# Recognition of a Corynebacterium N-acetyltransferase by a nanobody

The target is an N-acetyltransferase from Corynebacterium.

Target sequence: MTLVDKKNNDVSVSRNEAESRYEITYADAAKPAGFAEYLINDNDRIFYHTEIDDQFGGRGLASILVGEALKDTFPSGQVVVGLCPFVKGHVEKKGYDGAYRDGTKDDMAFIREMKR

Starting nanobody, numbered sequentially along the chain: EVQLVESGGGLVQPGGSLRLSCAASGRISESYVMGWFRQAPGKGRELVASIMWSSDISYYPDSVEGRFTISRDNAKRMVYLQMNSLRAEDTAVYYCAAAKGIDRIEKAEYWGQGTQVTVSS

Structure prediction before any mutation:
Amino acid sequence: MTLVDKKNNDVSVSRNEAESRYEITYADAAKPAGFAEYLINDNDRIFYHTEIDDQFGGRGLASILVGEALKDTFPSGQVVVGLCPFVKGHVEKKGYDGAYRDGTKDDMAFIREMKR
Amino acid sequence: EVQLVESGGGLVQPGGSLRLSCAASGRISESYVMGWFRQAPGKGRELVASIMWSSDISYYPDSVEGRFTISRDNAKRMVYLQMNSLRAEDTAVYYCAAAKGIDRIEKAEYWGQGTQVTVSS
């Protein structure tokens, strides 16, 4: 599936399971332009950080990245937890057909413990 | 760039209370996490509270849970630490810190100058 940024440049989104993150990458680029990090706790997929490299700001990349991450997560049956404000905002504006909940202080504590 | 200035430290008796303030200036986005750290003499710096800039979701270690409360006022660009039931072991320099991301607060890139809190009878 061909995805394009606001400047009509080709991008792709992939899941990097080893790094527990979704990555958005320009065609032929050696490294990602941005990523959305997650951790799994039981059946919760907790999205806790979304980042786009500053040089690629203003191109709609974060919206593309999060949209594709949620599409990929949907068949897993996991609950999307919007601890990251970008994921939470995306669900509030665009919706999501799967299971979703807002992040809580317990989720924040889990992320901090696991990334210690 | 983010700049942080603490105030409100001082001398207080055991069992007393203090409220620390952190004035933030510069570009702070909704992805930021604000935190309070402390460093006692001869010890490493430790996180005592953190809060998301975008919400009231907060974290406390067991040592201060129930006694310390972090809060924010985004309109005034302020972060506060209410410290109650203070003990001698709470004596430390307290620092305000900011980072872009929950797991980035431990290695925050922005720090205030620190404010001394001394709990002594």

Nothing here is assayed: all structures and effects on binding are model predictions.

## 1. Ser50 to Pro and Ile102 to Val

The starting nanobody is the initial template. Its Ser50, in CDR2, grazes target Met108, while Ile102, in CDR3, packs against target Leu83, Met108 and Ile111. Predicted binding deteriorates after the two substitutions.

Pro50 rests against target Met108, and Val102 exchanges target Leu83 for Tyr48. The shorter valine may fill this nonpolar site less well, or proline may strain the backbone. Neither is retained.

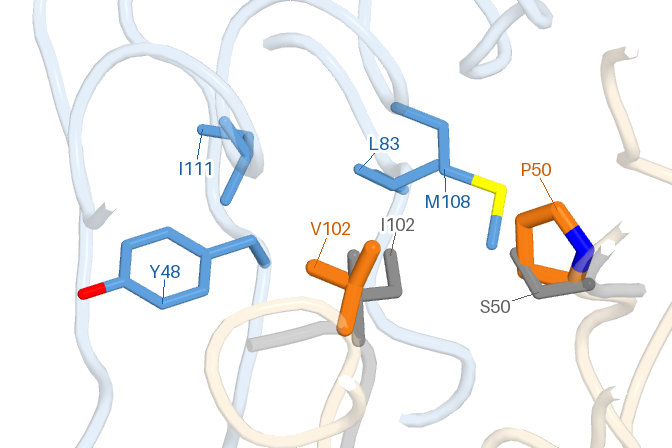
Ile102 to Val and Ser50 to Pro near target Tyr48, Leu83, Met108 and Ile111, with old side chains gray, new ones orange and target residues blue. The close-ups each come from a single predicted structure, whose polar contacts are dashed; the text counts only contacts that most of the models share.

## 2. Gly101 to Asn and Arg104 to Lys

In CDR3, Gly101 brushes target His49, while Arg104 lies against that histidine and forms a salt bridge with target Glu37. Relative to the template, the predicted outcome is a large loss.

The mutant has no reliable modelled placement, so its contacts offer no explanation. Lysine keeps the charge but lacks arginine's flat, hydrogen-bonding end, although Asn101 could equally be responsible. The template stands.

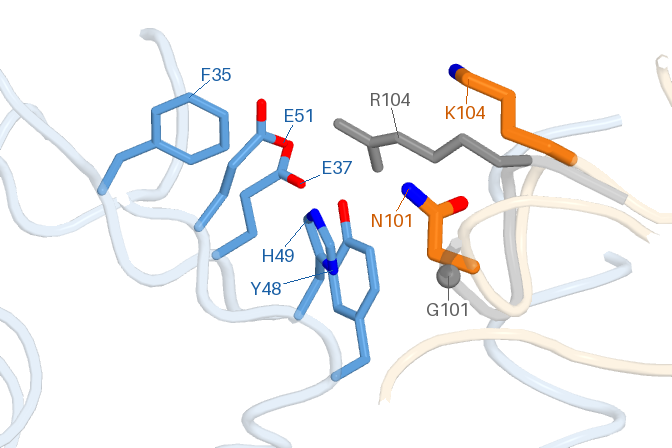
Arg104 to Lys and Gly101 to Asn, with target Glu37, Tyr48 and His49.

## 3. Glu30 to Ile

Glu30, in CDR1, lies against target Pro85. The computed consequence for complex formation is a gain.

Ile30 touches the same residue. A proline ring offers a carboxylate neither charge nor a hydrogen-bond donor, so a hydrocarbon neighbor probably suits it better. This mutant becomes the template.

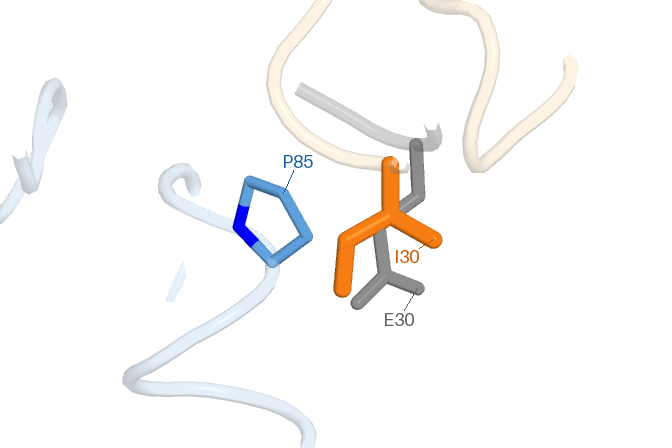
Glu30 to Ile beside target Pro85.

## 4. Gly101 to Arg and Glu106 to Asp

Both positions are in CDR3, where Gly101 makes little contact with target His49 and Glu106 pairs with target Arg112. Once the substitutions are made, the modelled interaction is strengthened.

Arg101 packs against target His49 and forms a salt bridge with target Glu37, while the shorter Asp106 keeps the bridge to Arg112. The binder's framework Leu47 also meets target Arg112, although its Ile102 leaves target Met108 and Ile111. Filling the space beside His49 plausibly helps, but the two contributions cannot be separated. Both enter the template.

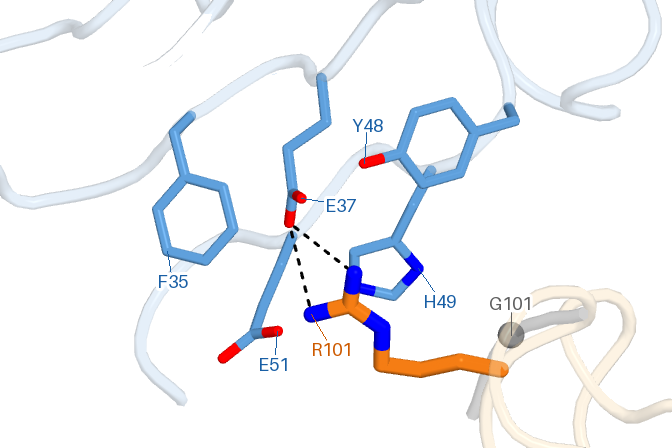
Gly101 to Arg among target Phe35, Glu37, His49 and Glu51.

## 5. Lys107 to Arg

Lys107, in CDR3, has no persistent contact with the target. Predicted binding remains comparable after the substitution.

Arg107 donates a hydrogen bond to the backbone of target Lys115. Such a peripheral bond may barely repay the cost of displacing water and ordering a flexible side chain. The template keeps lysine.

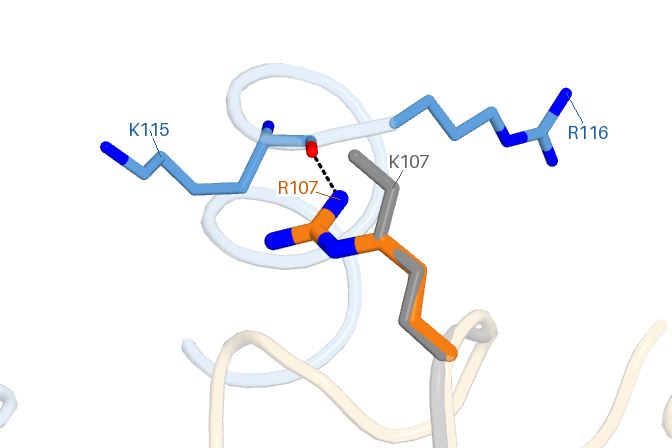
Lys107 to Arg near target Lys115 and Arg116.

## 6. Tyr59 to Val and Ile102 to Pro

Tyr59, in CDR2, lies against target Ala109 and Arg112 and hydrogen-bonds to the latter. Ile102 rests on target Leu83. Compared with the template, the expected outcome is a loss.

Val59 contacts target Lys105 and Met108 instead, while Pro102 only skims target Tyr48 and His49. Valine may be too short to span the target helix, and proline may distort CDR3 as well as giving up Leu83. Both are set aside.

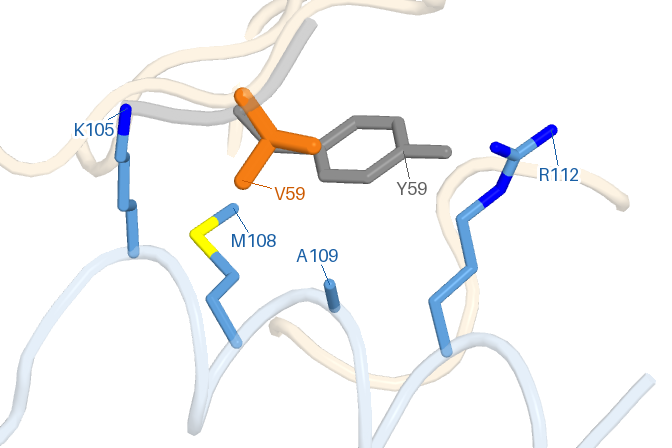
Tyr59 to Val, with target Lys105, Met108, Ala109 and Arg112.

## 7. Tyr59 to Ile

Here the substitution comes alone, replacing the tyrosine that touches target Ala109 and hydrogen-bonds to target Arg112. For complex formation, the prediction is a gain.

Ile59 gives up the hydrogen bond but extends across target Lys105, Met108, Ala109 and Arg112, and the binder's Ile57 regains contact with Lys105. Lysine and arginine have hydrocarbon stems, so this helix face is less polar than its sequence suggests. Isoleucine, a carbon larger than valine, appears to cover it well and joins the template.

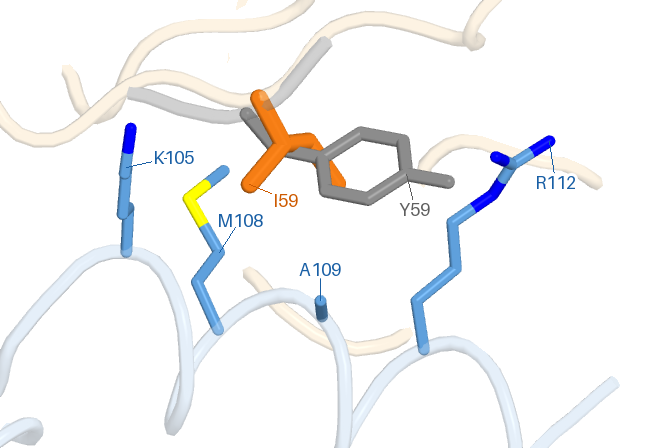
Tyr59 to Ile, with target Lys105, Met108, Ala109 and Arg112.

## 8. Ile102 to Glu

In the current template, Ile102 packs against target Tyr48 and Leu83. With glutamate in its place, the predicted interaction is undermined.

Glu102 hydrogen-bonds to target His49, touches target Pro85 and bonds through its backbone to target Arg112. The binder's Leu47, Met52 and Ile57 lose their packing on target Arg112, Leu83 and Met108, respectively. The new polar bonds seem a poor exchange for nonpolar contact, and isoleucine stays.

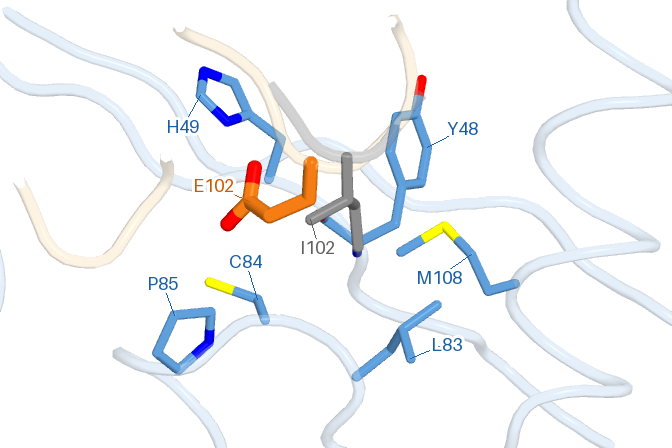
Ile102 to Glu amid target Tyr48, His49, Leu83 and Pro85.

## 9. Asp103 to Ala

Asp103, in CDR3, touches target Tyr48 and Lys115. Computed binding deteriorates after truncation to alanine.

Ala103 still meets target Lys115, but neither it nor the neighboring Ile102 touches target Tyr48. Although aspartate forms no salt bridge here, it may hold the loop against the tyrosine or benefit from the lysine's nearby charge. It remains in the template.

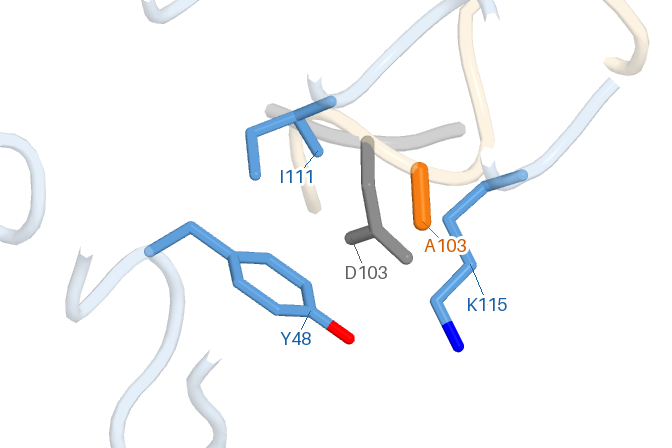
Asp103 to Ala near target Tyr48, Ile111 and Lys115.

## 10. Met52 to Leu and Arg101 to Phe

Met52, in CDR2, contacts target Leu83 and Met108. Arg101 pairs with target Glu37 and lies against target His49. Set against the template, the predicted outcome is essentially even.

Leu52 keeps only Met108. Phe101 loses the salt bridge but packs against target His49 and Glu51, and the binder's Asp103 gains a hydrogen bond to His49. Covering the histidine may matter as much as charge at position 101, though the substitutions could also offset each other. The template is unchanged.

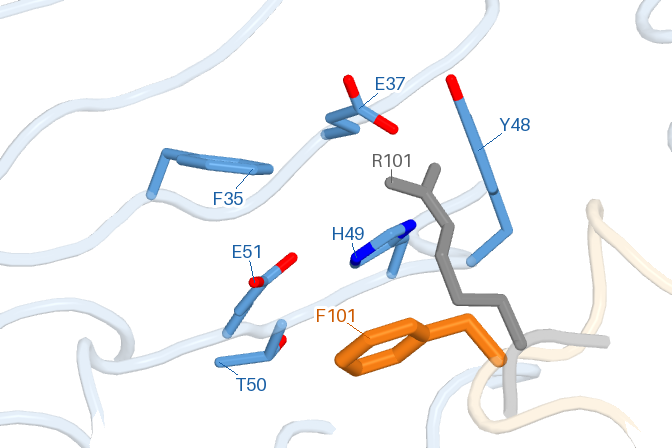
Arg101 to Phe, with target Glu37, His49 and Glu51.

## 11. Met52 to Tyr and Asp106 to Gln

Met52 rests on target Leu83 and Met108, and Asp106 now forms salt bridges with both target Arg112 and Arg116. The modelled consequence for complex formation is a large loss.

Tyr52 packs against target Leu83 and Pro85 and hydrogen-bonds to the backbone of target Tyr48, while Gln106 has no lasting contact. Removing the charge that faces the arginines is a plausible cause, but the bulky ring may also displace CDR3, where Ile102 leaves target Leu83. Neither is kept.

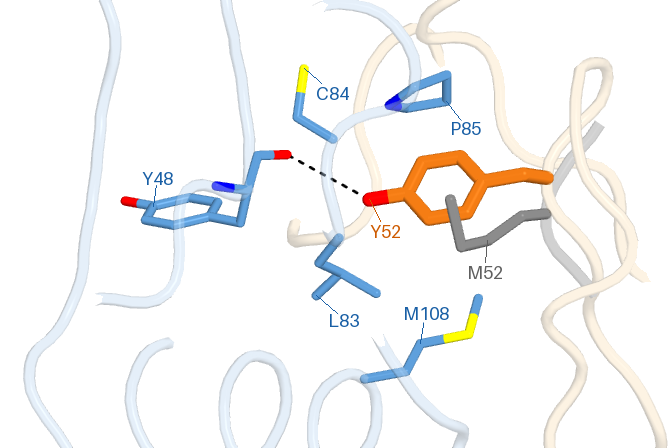
Met52 to Tyr among target Tyr48, Leu83, Pro85 and Met108.

## 12. Ser58 to Gln and Asp103 to Phe

Ser58, in CDR2, lightly touches target Lys105 and Met108, while Asp103 contacts target Tyr48 and Lys115. Once both are replaced, the predicted interaction is severely undermined.

No dependable arrangement of the complex emerges, so the cause is uncertain. A phenyl ring may be too large for the aspartate's site, but Gln58 cannot be excluded. The template stands.

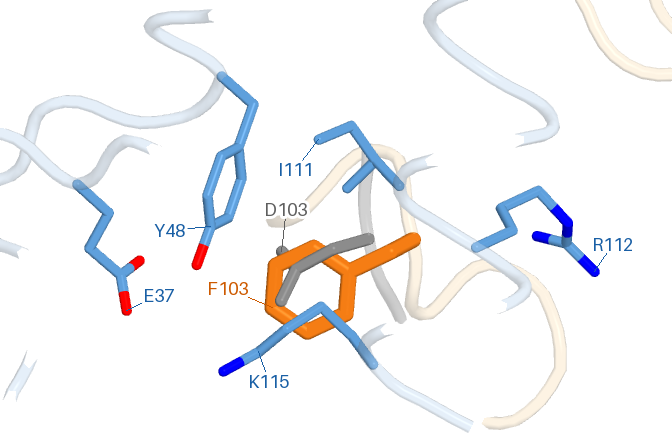
Asp103 to Phe, with target Tyr48, Ile111, Arg112 and Lys115.

## 13. Ile57 to His and Ile102 to Val

Ile57, in CDR2, packs against target Lys105 and Met108, and Ile102 against target Tyr48 and Leu83. Binding is expected to deteriorate after these substitutions.

His57 moves to target Gly103 and Thr104, hydrogen-bonding to the glycine backbone. Val102 again misses target Leu83, and the binder's framework Glu65 loses its salt bridge with target Lys105. A looser hold on either the helix or Leu83 could explain the result. Both isoleucines stay.

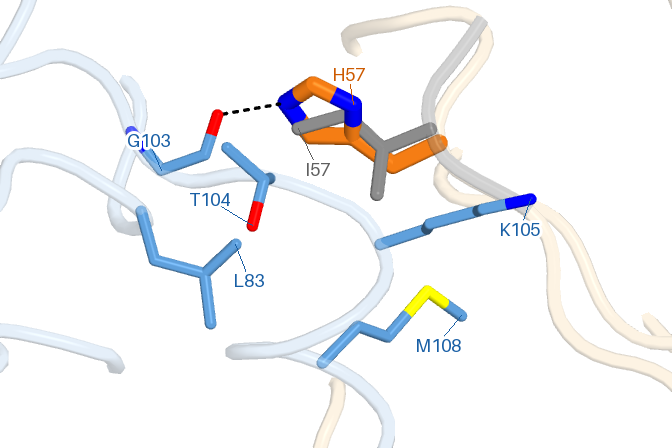
Ile57 to His near target Gly103, Thr104, Lys105 and Met108.

## 14. Ile105 to Trp

The binder's Ile105, in CDR3, lies against target Arg112. With the template as reference, the computed outcome is a large loss.

Trp105 also touches that arginine, which now hydrogen-bonds to the binder's Ser50 and Ile102 backbone and leaves its Leu47. The binder's Ile59 and Ile102 lose target Lys105 and Tyr48, respectively. The large indole probably pushes the arginine aside and unsettles the surrounding packing. It is not adopted.

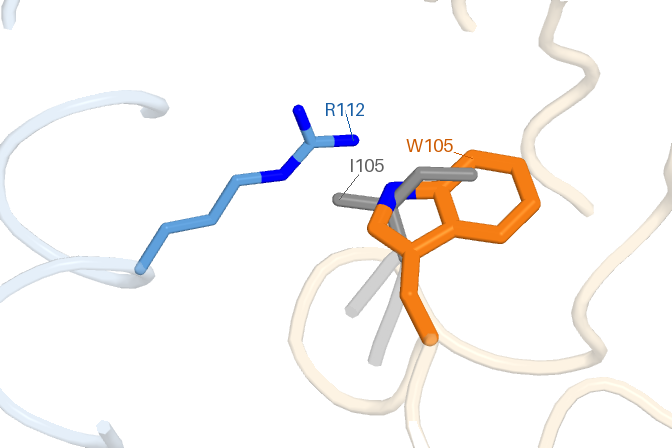
Ile105 to Trp beside target Arg112.

## 15. Ser50 to Asp and Asp103 to Met

Ser50 grazes target Met108, and Asp103 touches target Tyr48 and Lys115. The predicted effect on complex formation is a large loss.

Asp50 forms a salt bridge with target Arg112, and Met103 adds that arginine to its contacts. However, the binder's Leu47, Met52 and Ile59 lose target Arg112, Leu83 and Lys105, respectively. Drawing the arginine toward position 50 may be costly, as may removing the acid at 103. Neither substitution is carried forward.

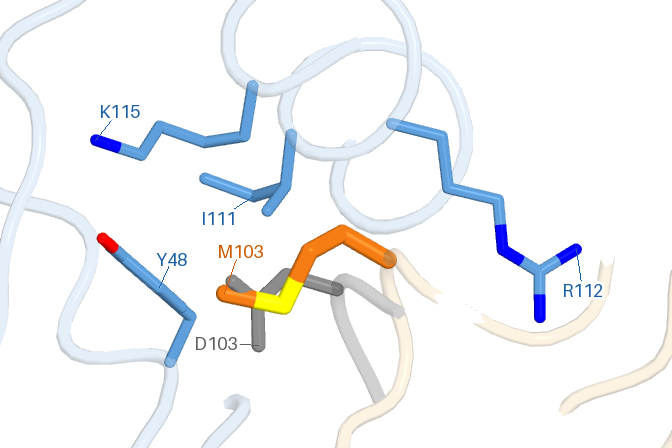
Asp103 to Met among target Tyr48, Ile111, Arg112 and Lys115.

## 16. Ile51 to Glu and Ile105 to Asp

The binder's Ile51, in CDR2, has slight contact with target Met108, and its Ile105 packs against target Arg112. Once both become acidic, the modelled interaction is greatly weakened.

The new Glu51 makes no stable target contact. Asp105 forms a salt bridge with target Arg112, yet the same packing disappears as in the preceding mutant. The arginine may need a compact nonpolar neighbor here, and a charge at position 51, which usually faces the nanobody core, may disturb the fold. The template is unchanged.

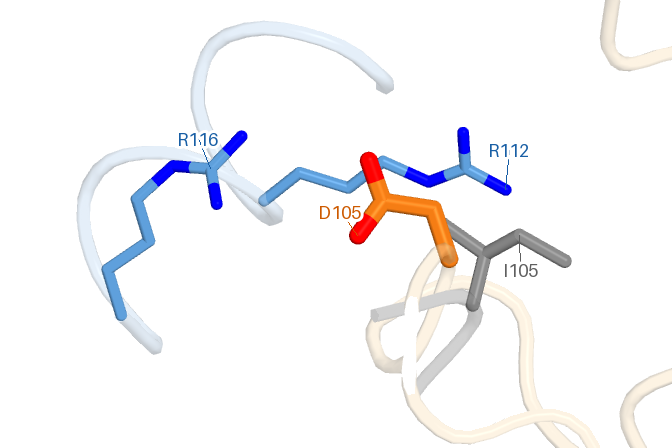
Ile105 to Asp near target Arg112 and Arg116.

## 17. Ile57 to Leu

Ile57 rests against target Lys105 and Met108. Predicted binding remains comparable after the change to its isomer.

Leu57 contacts target Thr104 instead. This edge of the interface seems to accommodate either aliphatic shape, and isoleucine is kept.

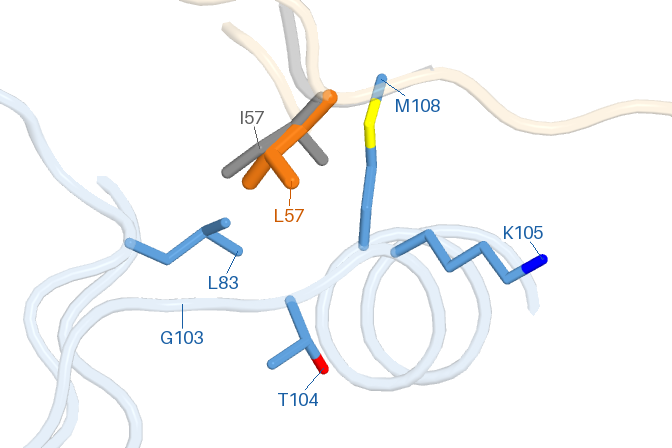
Ile57 to Leu near target Thr104, Lys105 and Met108.

## What the target asks of a binder

The best design is mutant 7, which combines Glu30 to Ile, Tyr59 to Ile, Gly101 to Arg and Glu106 to Asp. It is predicted to bind far better than the starting nanobody, with a confidently modelled interface.

Final sequence: EVQLVESGGGLVQPGGSLRLSCAASGRISISYVMGWFRQAPGKGRELVASIMWSSDISIYPDSVEGRFTISRDNAKRMVYLQMNSLRAEDTAVYYCAAAKRIDRIDKAEYWGQGTQVTVSS

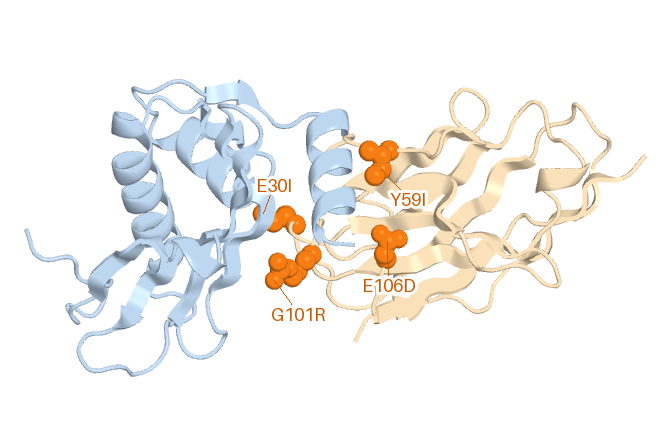
The final complex, with the target pale blue, the binder pale orange and side chains that differ from the start shown as orange spheres.

The predictions favor medium-sized nonpolar side chains across much of the interface. The binder's Ile30 covers target Pro85 and Phe86, its Met52 and Ile102 meet target Leu83, and its Ile59 spans the target helix from Lys105 to Arg112. Binder position 57 accepts isoleucine or leucine, while Leu47 and Ile105 lie against target Arg112.

Charge is favored at particular sites. The binder's Asp106 pairs with target Arg112 and Arg116, its Glu65 with target Lys105, and its Arg101 with target Glu37, although an aromatic ring over target His49 may serve as well at 101. Aspartate is preferred at binder position 103, beside target Tyr48 and Lys115.

The predictions argue against charge at binder position 102, truncation at 103 and great bulk at 105. Less certainly, since the evidence comes from paired substitutions, they disfavor shortening Ile102 or neutralizing Asp106. Above all, they discourage adding hydrogen bonds or salt bridges to target Arg112 at the expense of the nonpolar packing around it.